Target, a core-binding (CB) domain-containing protein from Brevibacillus: MVEAQNALNKGTYIEPSKMTYIDFMHNWLEDKKTTVKARTLEFYSFLVERHILPTIGGMELSKITSRDIQSLYNSLKEAGNLSDENIRKVHTIINDSLDKAFRWEMIAKNPASLVDSPKVSRKEIVVWDENEIQQF

Starting nanobody (VHH), numbered sequentially rather than by an antibody scheme: EVQLQASGGGLVQPGGSLRLSCAASGITVSTYIMSWYRQAPGKQREVVATILRDGVIHYQDSVEGRFTISRDMAKNTVYLQMNSLKPEDTAVYFCNALRLFPFFGSYWGQGTQVTVSS

Here is the predicted structure of the unmutated complex.
């Protein structure tokens, strides 16, 4: 308790979580089943499995850094298989999931909060994608 | 009906080896994320090794270099080869099949006991 209080005072010290990103995402997506449309959950689950888990899925939550996340976005951009809009959705998933991990005190800070997401052209926004963003 | 049958546990001395098997029916192992978990007495279940559908493998730091996860598509079976076993590896080991897309599914096998002691 005292050690945890001192870490909070300095903002640099928390015991590492042993839970991996895959473990956390399993639970996070289960919780989302009740709050988002089925088609949106299906697409988010595809983005998670195809584009997120291969790199950071096996990492312990406390060891994921802003640089790991930025490197993931750069790799997705260079591959050219995802639009900037969908890379932004990848960022939303990572940021929102790690924000929950931060609020549950599993990590000392949300490393995604320090990473810029790609901007989306406003003239190309699809209505139902906009509705999904509003659900946050 | 999905079944995962885990086997291959036993009693072994430190430094020994075991190979766990998870035979699947009702699913095809290559279409799921397959993981091995373990649970020691009084502790929470933790992931040990995972193989993604595309073949990417993740290991817990404490077992990397000693354990190897693999799949045999012909036998529809997932393995965990455990080498250089330590007393800290003593636990019940479970296999899990997880699919996030296109339909969510999560299935657990019954555990197999691994005991490492002198």
């Amino acid at each position: 308790m005292v050690e945890a209080q001192n870490a909070l005072n300095k903002g640099t010290y928390i015991e590492p979580s042993k839970m991996t990103y895959i473990d956390f995402m399993h639970n996070w997506l289960e919780d989302k089943k009740t709050t988002v449309k089925a088609r949106t959950l299906e697409f988010y689950s595809f983005l998670v499995e195809r584009h997120i888990l291969p790199t950071i899925g096996g990492m312990e939550l406390s060891k994921i850094t802003s640089r790991d996340i930025q490197s993931l976005y750069n790799s997705l951009k260079e591959a050219g298989n995802l639009s900037d809009e969908n890379i932004r959705k990848v960022h939303t998933i990572i940021n929102d999931s790690l924000d929950k991990a931060f609020r549950w005190e599993m990590i000392a800070k949300n490393p995604a909060s320090l990473v810029d997401s790609p901007k989306v052209s406003r003239k190309e926004i699809v209505v139902w994608d906009e509705n999904e963003i509003q659900q946050f | 009906e999905v079944q995962l049958q885990a086997s291959g546990g036993g009693l072994v001395q430190p430094g020994g080896s075991l190979r766990l098997s998870c035979a699947a029916s009702g699913i095809t192992v290559s279409t799921y994320i397959m993981s091995w978990y373990r649970q020691a007495p009084g502790k929470q279940r933790e992931v040990v090794a995972t193989i993604l559908r595309d073949g990417v493998i993740h290991y817990q730091d404490s077992v990397e270099g000693r354990f190897t996860i693999s799949r045999d598509m012909a036998k529809n079976t997932v393995y965990l080869q455990m080498n250089s076993l330590k007393p800290e590896d003593t636990a019940v080991y479970f296999c899990n099949a997880l699919r996030l897309f296109p339909f969510f599914g999560s299935y657990w096998g019954q555990g197999t006991q691994v005991t490492v002691s002198s």

The site is mostly helical. One stretch of the target runs from Ile22 to Lys33, and another runs from Leu41 to Thr55 before turning into a loop at Gly57 and Gly58. Hydrophobic side chains such as Leu29, Phe46 and Leu53 lie among acidic ones such as Asp23, Glu30 and Glu49. The nanobody meets this surface with all three CDRs and part of its framework, forming salt bridges from its Arg53 to target Glu49 and from its Asp61 to target Lys63. All structures and outcomes here are computed, and none has been checked by experiment.

## Round 1

The changes are I33E+L52P+L98Y. In the starting nanobody, CDR1 Ile33 rests against target Glu49, CDR2 Leu52 against target Leu53 and Pro54, and CDR3 Leu98 against target His26.

The variant underperforms badly in silico, and the model cannot place it reliably. Glu33 would set one negative charge beside another, and proline may distort CDR2, though neither effect is tested alone.

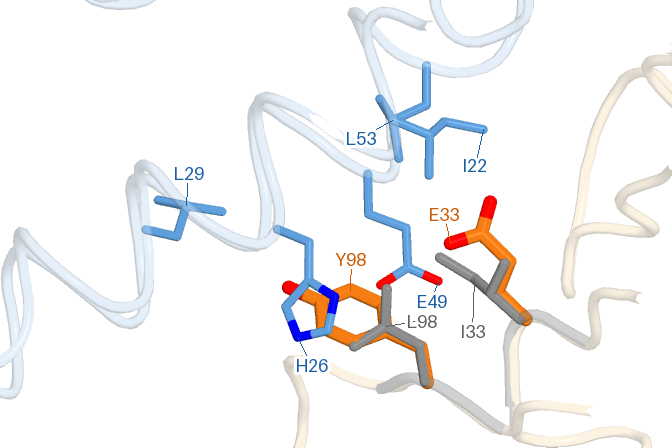
L98Y and I33E, laid onto the earlier pose near target His26 and Glu49, with old side chains in gray, new ones in orange and target residues in blue. Each close-up shows one of several predicted models, with close polar atoms joined by dashes; only those that persist from model to model count as bonds in the text.

## Round 2

I33Y+L100K+F101M alters Ile33 again, along with CDR3 Leu100, which touches target Leu29, and Phe101, which lies against target Glu42, Ser45 and Phe46.

The result is a large predicted loss, with no trustworthy pose. Lysine would bring a charge to a hydrophobic contact, and methionine gives up a flat ring beside target Phe46. Both are plausible costs.

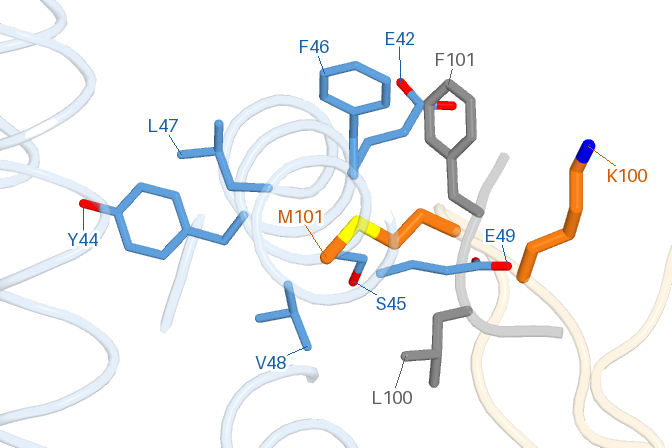
F101M and L100K, laid onto the earlier pose near target Glu42, Ser45, Phe46 and Glu49.

## Round 3

H58F+L100F introduces two aromatic rings. CDR2 His58 hydrogen-bonds to the backbone of target Leu53 and touches Gly58, while Leu100 contacts target Leu29.

Predicted affinity increases, and this becomes the running best. Phe100 now reaches target Met25, His26, Leu29, Ser45, Glu49 and Leu53, and the backbones of binder residues 100 and 101 both hydrogen-bond to Glu49. Phe58 gives up the histidine's hydrogen bond and lies over target Gly57 and Gly58, where the absence of side chains lets a ring approach closely. Binder Thr50 loses its contact with target Ile22. Bridging the two helical stretches through Phe100 looks like the main benefit, but the changes are not separated.

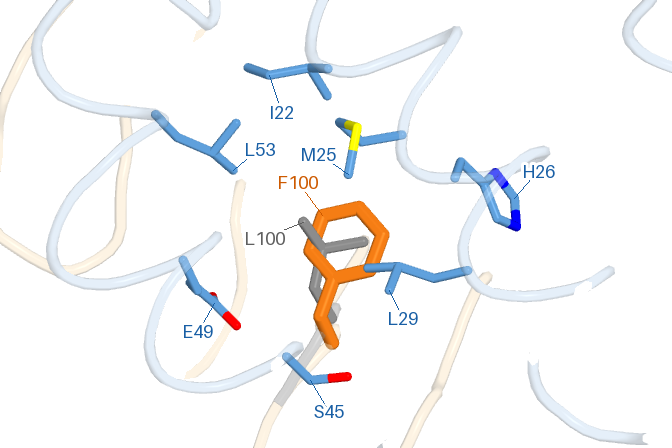
L100F, with the old binder laid onto the new pose, among target Met25, His26, Leu29, Ser45, Glu49 and Leu53.

## Round 4

Next comes L52F+F100Y+F104D. Leu52 sits on target Leu53 and Pro54, Phe100 spans the two helices, and CDR3 Phe104 covers target Leu29 and Glu30.

This variant comes out far behind in the prediction and has no dependable placement. Asp104 would replace hydrophobic cover with a charge next to Glu30. The hydroxyl of Tyr100 may also be hard to accommodate, as may the extra bulk at 52.

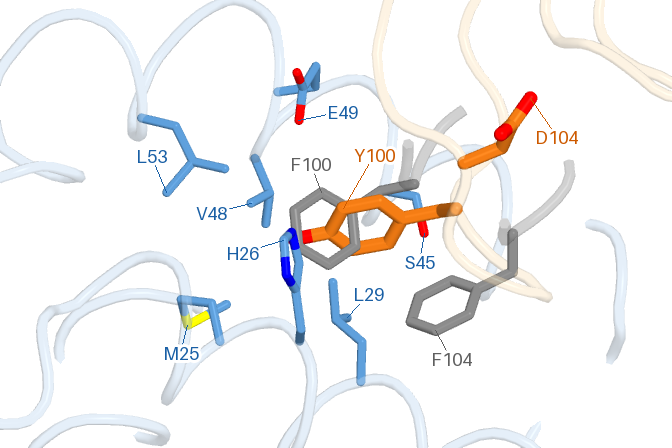
F100Y and F104D near target Met25, His26, Leu29 and Glu49.

## Round 5

In V56T+F104I+S106N, the main contact at stake is that of Phe104 with target Leu29 and Glu30. CDR2 Val56 only grazes target Pro54, as CDR3 Ser106 does target His26.

By the model, the variant is much less likely to bind. Thr56 and Asn106 remain marginal contacts, Ile104 touches target Lys33 in place of Leu29 and Glu30, and binder Phe101 loses target Ser45. CDR3 seems to sit less snugly, though the contacts do not reveal which change is responsible.

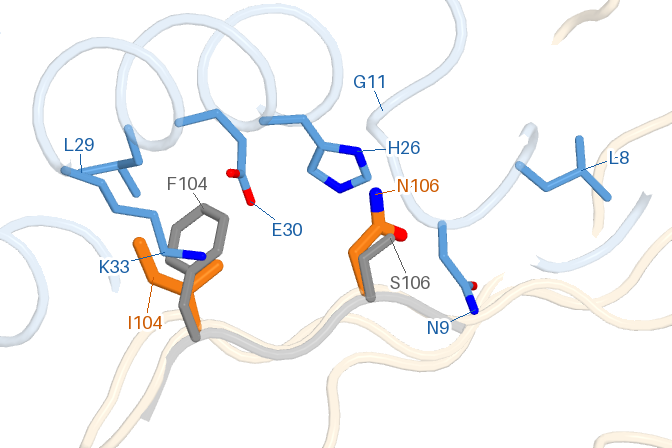
F104I and S106N near target His26, Leu29, Glu30 and Lys33.

## Round 6

I33L+F58L+F100Q changes Ile33 beside target Glu49, Phe58 over target Gly57 and Gly58, and Phe100 between the helices.

Predicted affinity drops sharply, and no convincing complex emerges. Both rings from round 3 are gone, and polar glutamine is probably a poor partner for target Met25, Leu29 and Leu53.

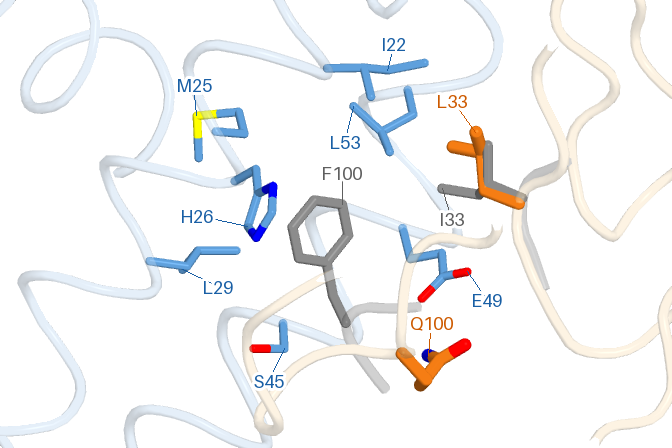
F100Q and I33L, laid onto the earlier pose near target Ile22, Leu29, Glu49 and Leu53.

## Round 7

The changes are I57L+F104I+G105L. Phe104 covers target Leu29 and Glu30, whereas neither CDR2 Ile57 nor CDR3 Gly105 has a lasting contact with the target.

The variant outperforms the running best in silico and replaces it. Ile104 holds target Leu29 and Glu30 and adds Lys33. The framework also engages, with a backbone-to-backbone hydrogen bond from binder Arg45 to target Glu15 and a contact from binder Glu46 to target Lys18.

Leu57 and Leu105 still make no steady contact, so any contribution is probably indirect, perhaps through loop shape. F104I also appears in round 5 with the opposite outcome, which suggests that its value depends on the accompanying changes.

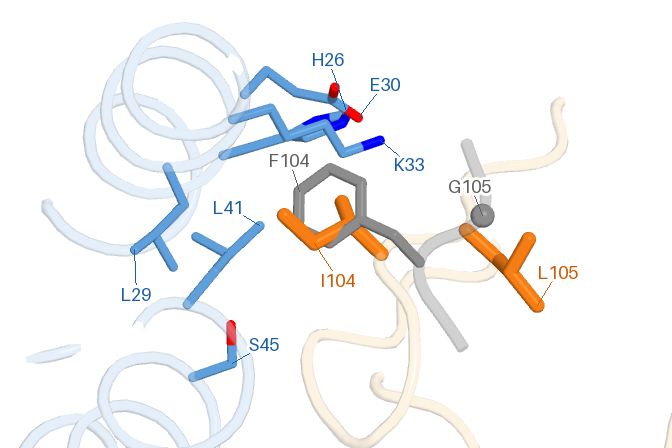
F104I and G105L near target Leu29, Glu30 and Lys33.

## Round 8

F100Y+F101L+P102F rewrites consecutive CDR3 residues. Phe100 bridges the helices, Phe101 lies along target Glu42, Ser45 and Phe46, and Pro102 brushes Glu42.

A steep predicted loss follows, with the binding pose left uncertain. Tyr100 again accompanies a loss, but losing the ring at 101, or a proline that may shape the loop, could matter just as much.

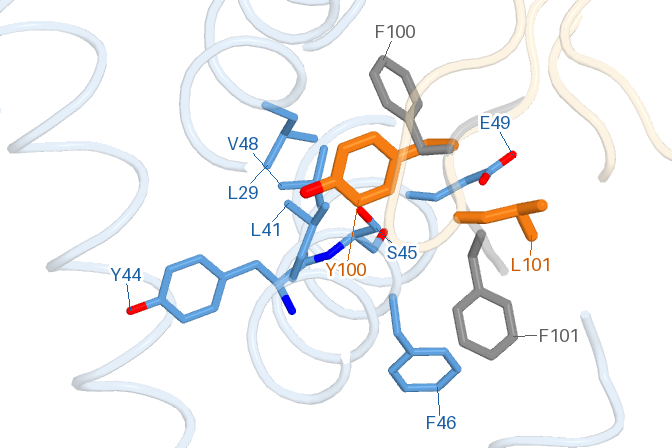
F100Y and F101L, laid onto the earlier pose near target Leu29, Ser45, Phe46 and Glu49.

## Round 9

I33L+R99H involves two light contacts. In the running best, Ile33 skims target Ile22, Glu49 and Leu53, and CDR3 Arg99 just reaches Glu49.

The variant falls far behind in the prediction. Leu33 makes firmer contact with Ile22 and Glu49, while His99 has no steady partner. Removing a positive charge near Glu49 may hurt, but the contacts alone do not explain so large a drop.

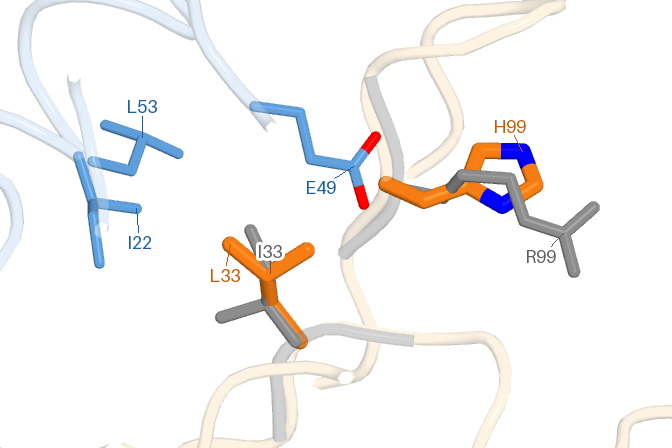
I33L and R99H near target Ile22, Glu49 and Leu53.

## Round 10

L52I+F101P+S106D alters Leu52 on target Leu53 and Pro54, Ser106 at the edge of target His26, and Phe101, which touches target Glu42, Ser45 and Phe46 and hydrogen-bonds to Glu49 through its backbone.

Binding becomes far less likely by the model, which settles on no clear pose. Proline is a natural suspect, since it has neither the aromatic ring nor a backbone NH to offer Glu49.

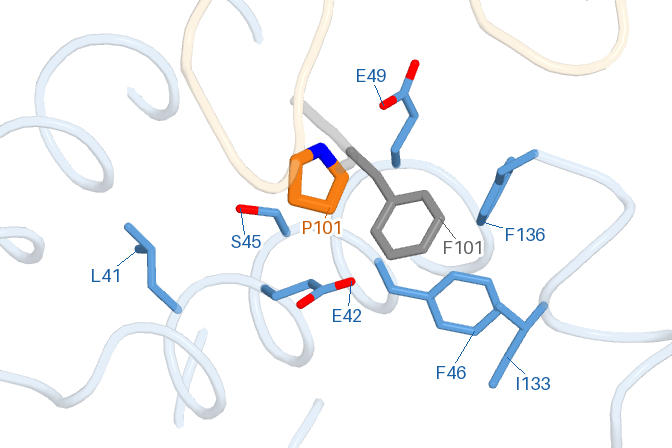
F101P, laid onto the earlier pose near target Glu42, Ser45, Phe46 and Glu49.

## Round 11

I33K+F58I replaces Ile33, lightly in touch with target Ile22, Glu49 and Leu53, and Phe58, which covers target Gly57 and Gly58.

The pair underperforms heavily in silico and cannot be positioned with confidence. Lysine might seem to suit Glu49, but it would also sit near hydrophobic Ile22 and Leu53. Branched isoleucine may cover the glycines less well than a flat ring.

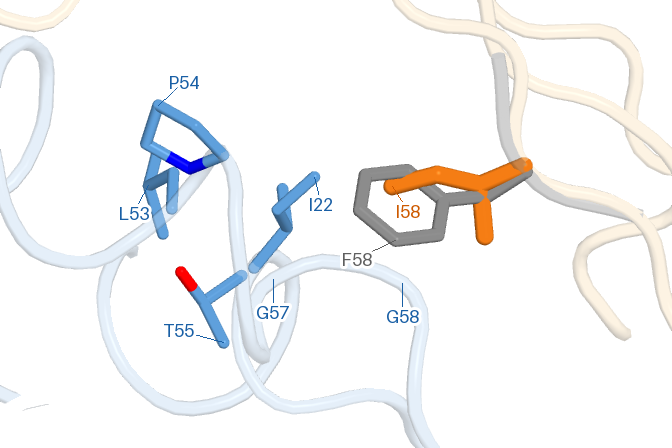
F58I, laid onto the earlier pose near target Leu53, Pro54, Gly57 and Gly58.

## Round 12

F100L+I104F restores two starting residues. Phe100 spans the helices, and Ile104 touches target Leu29, Glu30 and Lys33.

Predicted affinity decreases greatly. Leu100 keeps target Leu29, Ser45 and Glu49 and gains Val48, but loses Met25, His26 and Leu53, and its backbone hydrogen bond moves from Glu49 to Ser45. Phe104 adds target His26, and binder residues 33 and 58 also gain contacts. However, the framework loses hold of target Ile14, Glu15 and Lys18. The nanobody appears to shift, trading central and framework contacts for less useful ones.

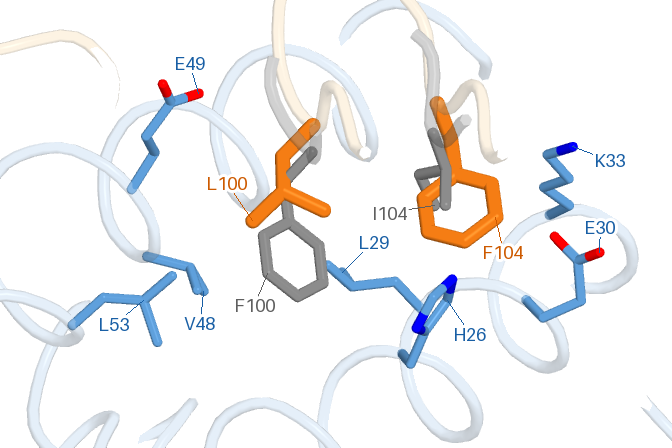
F100L and I104F near target His26, Leu29, Glu30, Lys33 and Glu49.

## Round 13

With I33P+L98V, the residues replaced are Ile33, at the margin of target Ile22, Glu49 and Leu53, and Leu98, against target His26.

The predicted loss is severe, and the model finds no reliable arrangement. Proline may disturb the strand leaving CDR1, and the shorter valine may not reach His26.

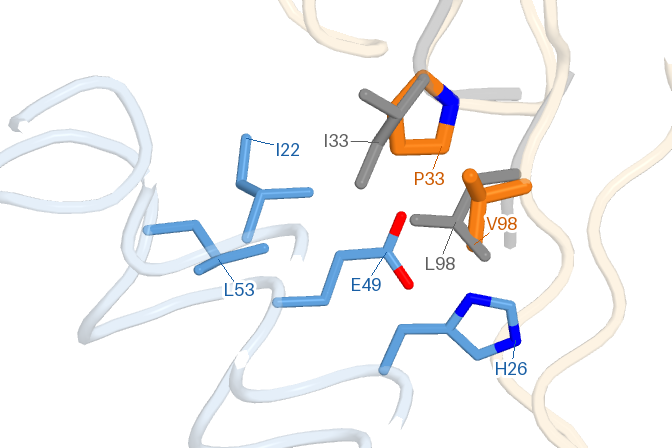
L98V and I33P, laid onto the earlier pose near target Ile22, His26 and Glu49.

## Round 14

V56G+F100G removes two side chains, those of Val56, which grazes target Pro54, and Phe100, which reaches from target Met25 and Leu29 across to Leu53.

This variant trails by a wide margin in the prediction, without a credible pose. Gly100 would leave the space between the helices empty and loosen CDR3, which probably matters more than the faint contact at 56.

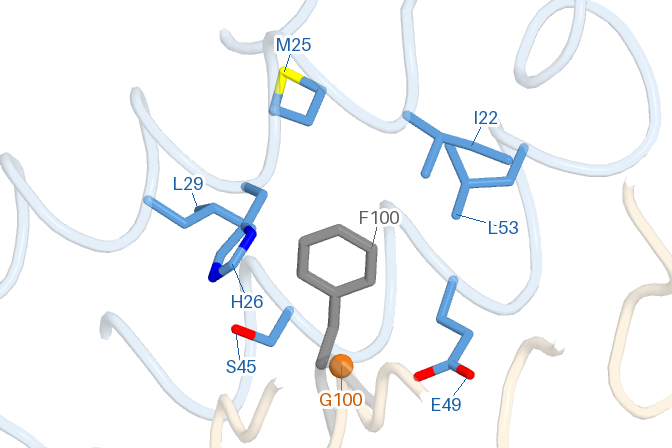
F100G, laid onto the earlier pose near target Met25, His26, Leu29 and Leu53.

## Round 15

F58Y+F101V changes Phe58, over target Gly57 and Gly58, and Phe101, along target Glu42, Ser45 and Phe46.

The outcome is a clear predicted loss, though not a drastic one. Tyr58 keeps the glycine contacts and adds hydrogen bonds to the backbone of target Leu53, Pro54, Thr55 and Gly57. Val101 retains Ser45, Phe46 and the backbone bond to Glu49, but no longer reaches Glu42. Reduced coverage at 101 may outweigh the new bonds, or burying the hydroxyl may carry its own cost.

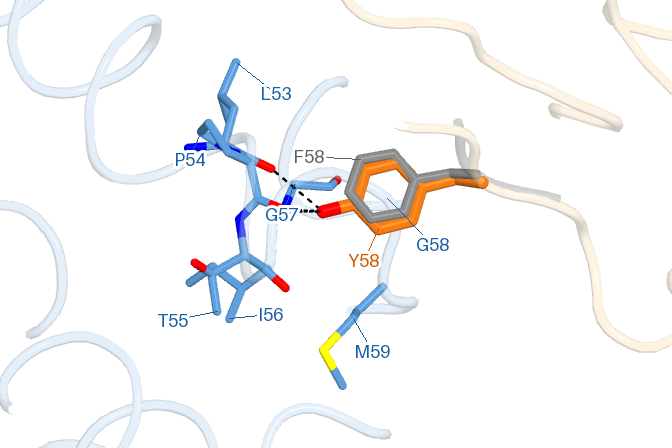
F58Y near target Leu53, Pro54, Thr55, Gly57 and Gly58.

## The overall best

The best design is that of round 7, carrying I57L+H58F+L100F+F104I+G105L: EVQLQASGGGLVQPGGSLRLSCAASGITVSTYIMSWYRQAPGKQREVVATILRDGVLFYQDSVEGRFTISRDMAKNTVYLQMNSLKPEDTAVYFCNALRFFPFILSYWGQGTQVTVSS

It comes out far ahead of the start in the prediction, and its interface is modelled with confidence.

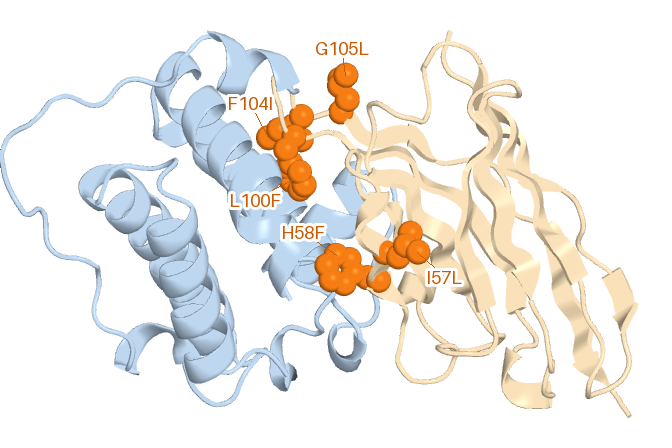
The whole final complex, with the target in pale blue, the binder in pale orange and side chains that differ from the start as orange spheres.

## What this target wants

The predictions favor a hydrophobic CDR3 laid across the helices. Binder Phe100 bridges target Met25, His26 and Leu29 to Ser45, Glu49 and Leu53, while Phe101 covers Glu42, Ser45 and Phe46, and both bond to Glu49 through their backbones. Alongside them, Leu98 meets target His26, and Ile104, in the company of Leu57 and Leu105, covers target Leu29, Glu30 and Lys33.

In CDR2, the favored design has leucine at 52 against target Leu53 and Pro54, a flat ring at 58 over the target's glycines, and Arg53 paired with target Glu49. The framework extends the interface, with binder Tyr37 hydrogen-bonding to target Asp23, Arg45 bonding to the backbone of target Glu15, and Glu46 and Asp61 forming salt bridges with target Lys18 and Lys63. Binder Gln44 and Trp108 rest on the target loop that begins at Gly11.

The predictions disfavor variants with smaller or more polar residues at 100, replacements for Phe101 or Ile33, acids facing target Glu30 or Glu49, and new prolines at contact positions. Every round combines changes, so these are patterns across variants rather than isolated effects.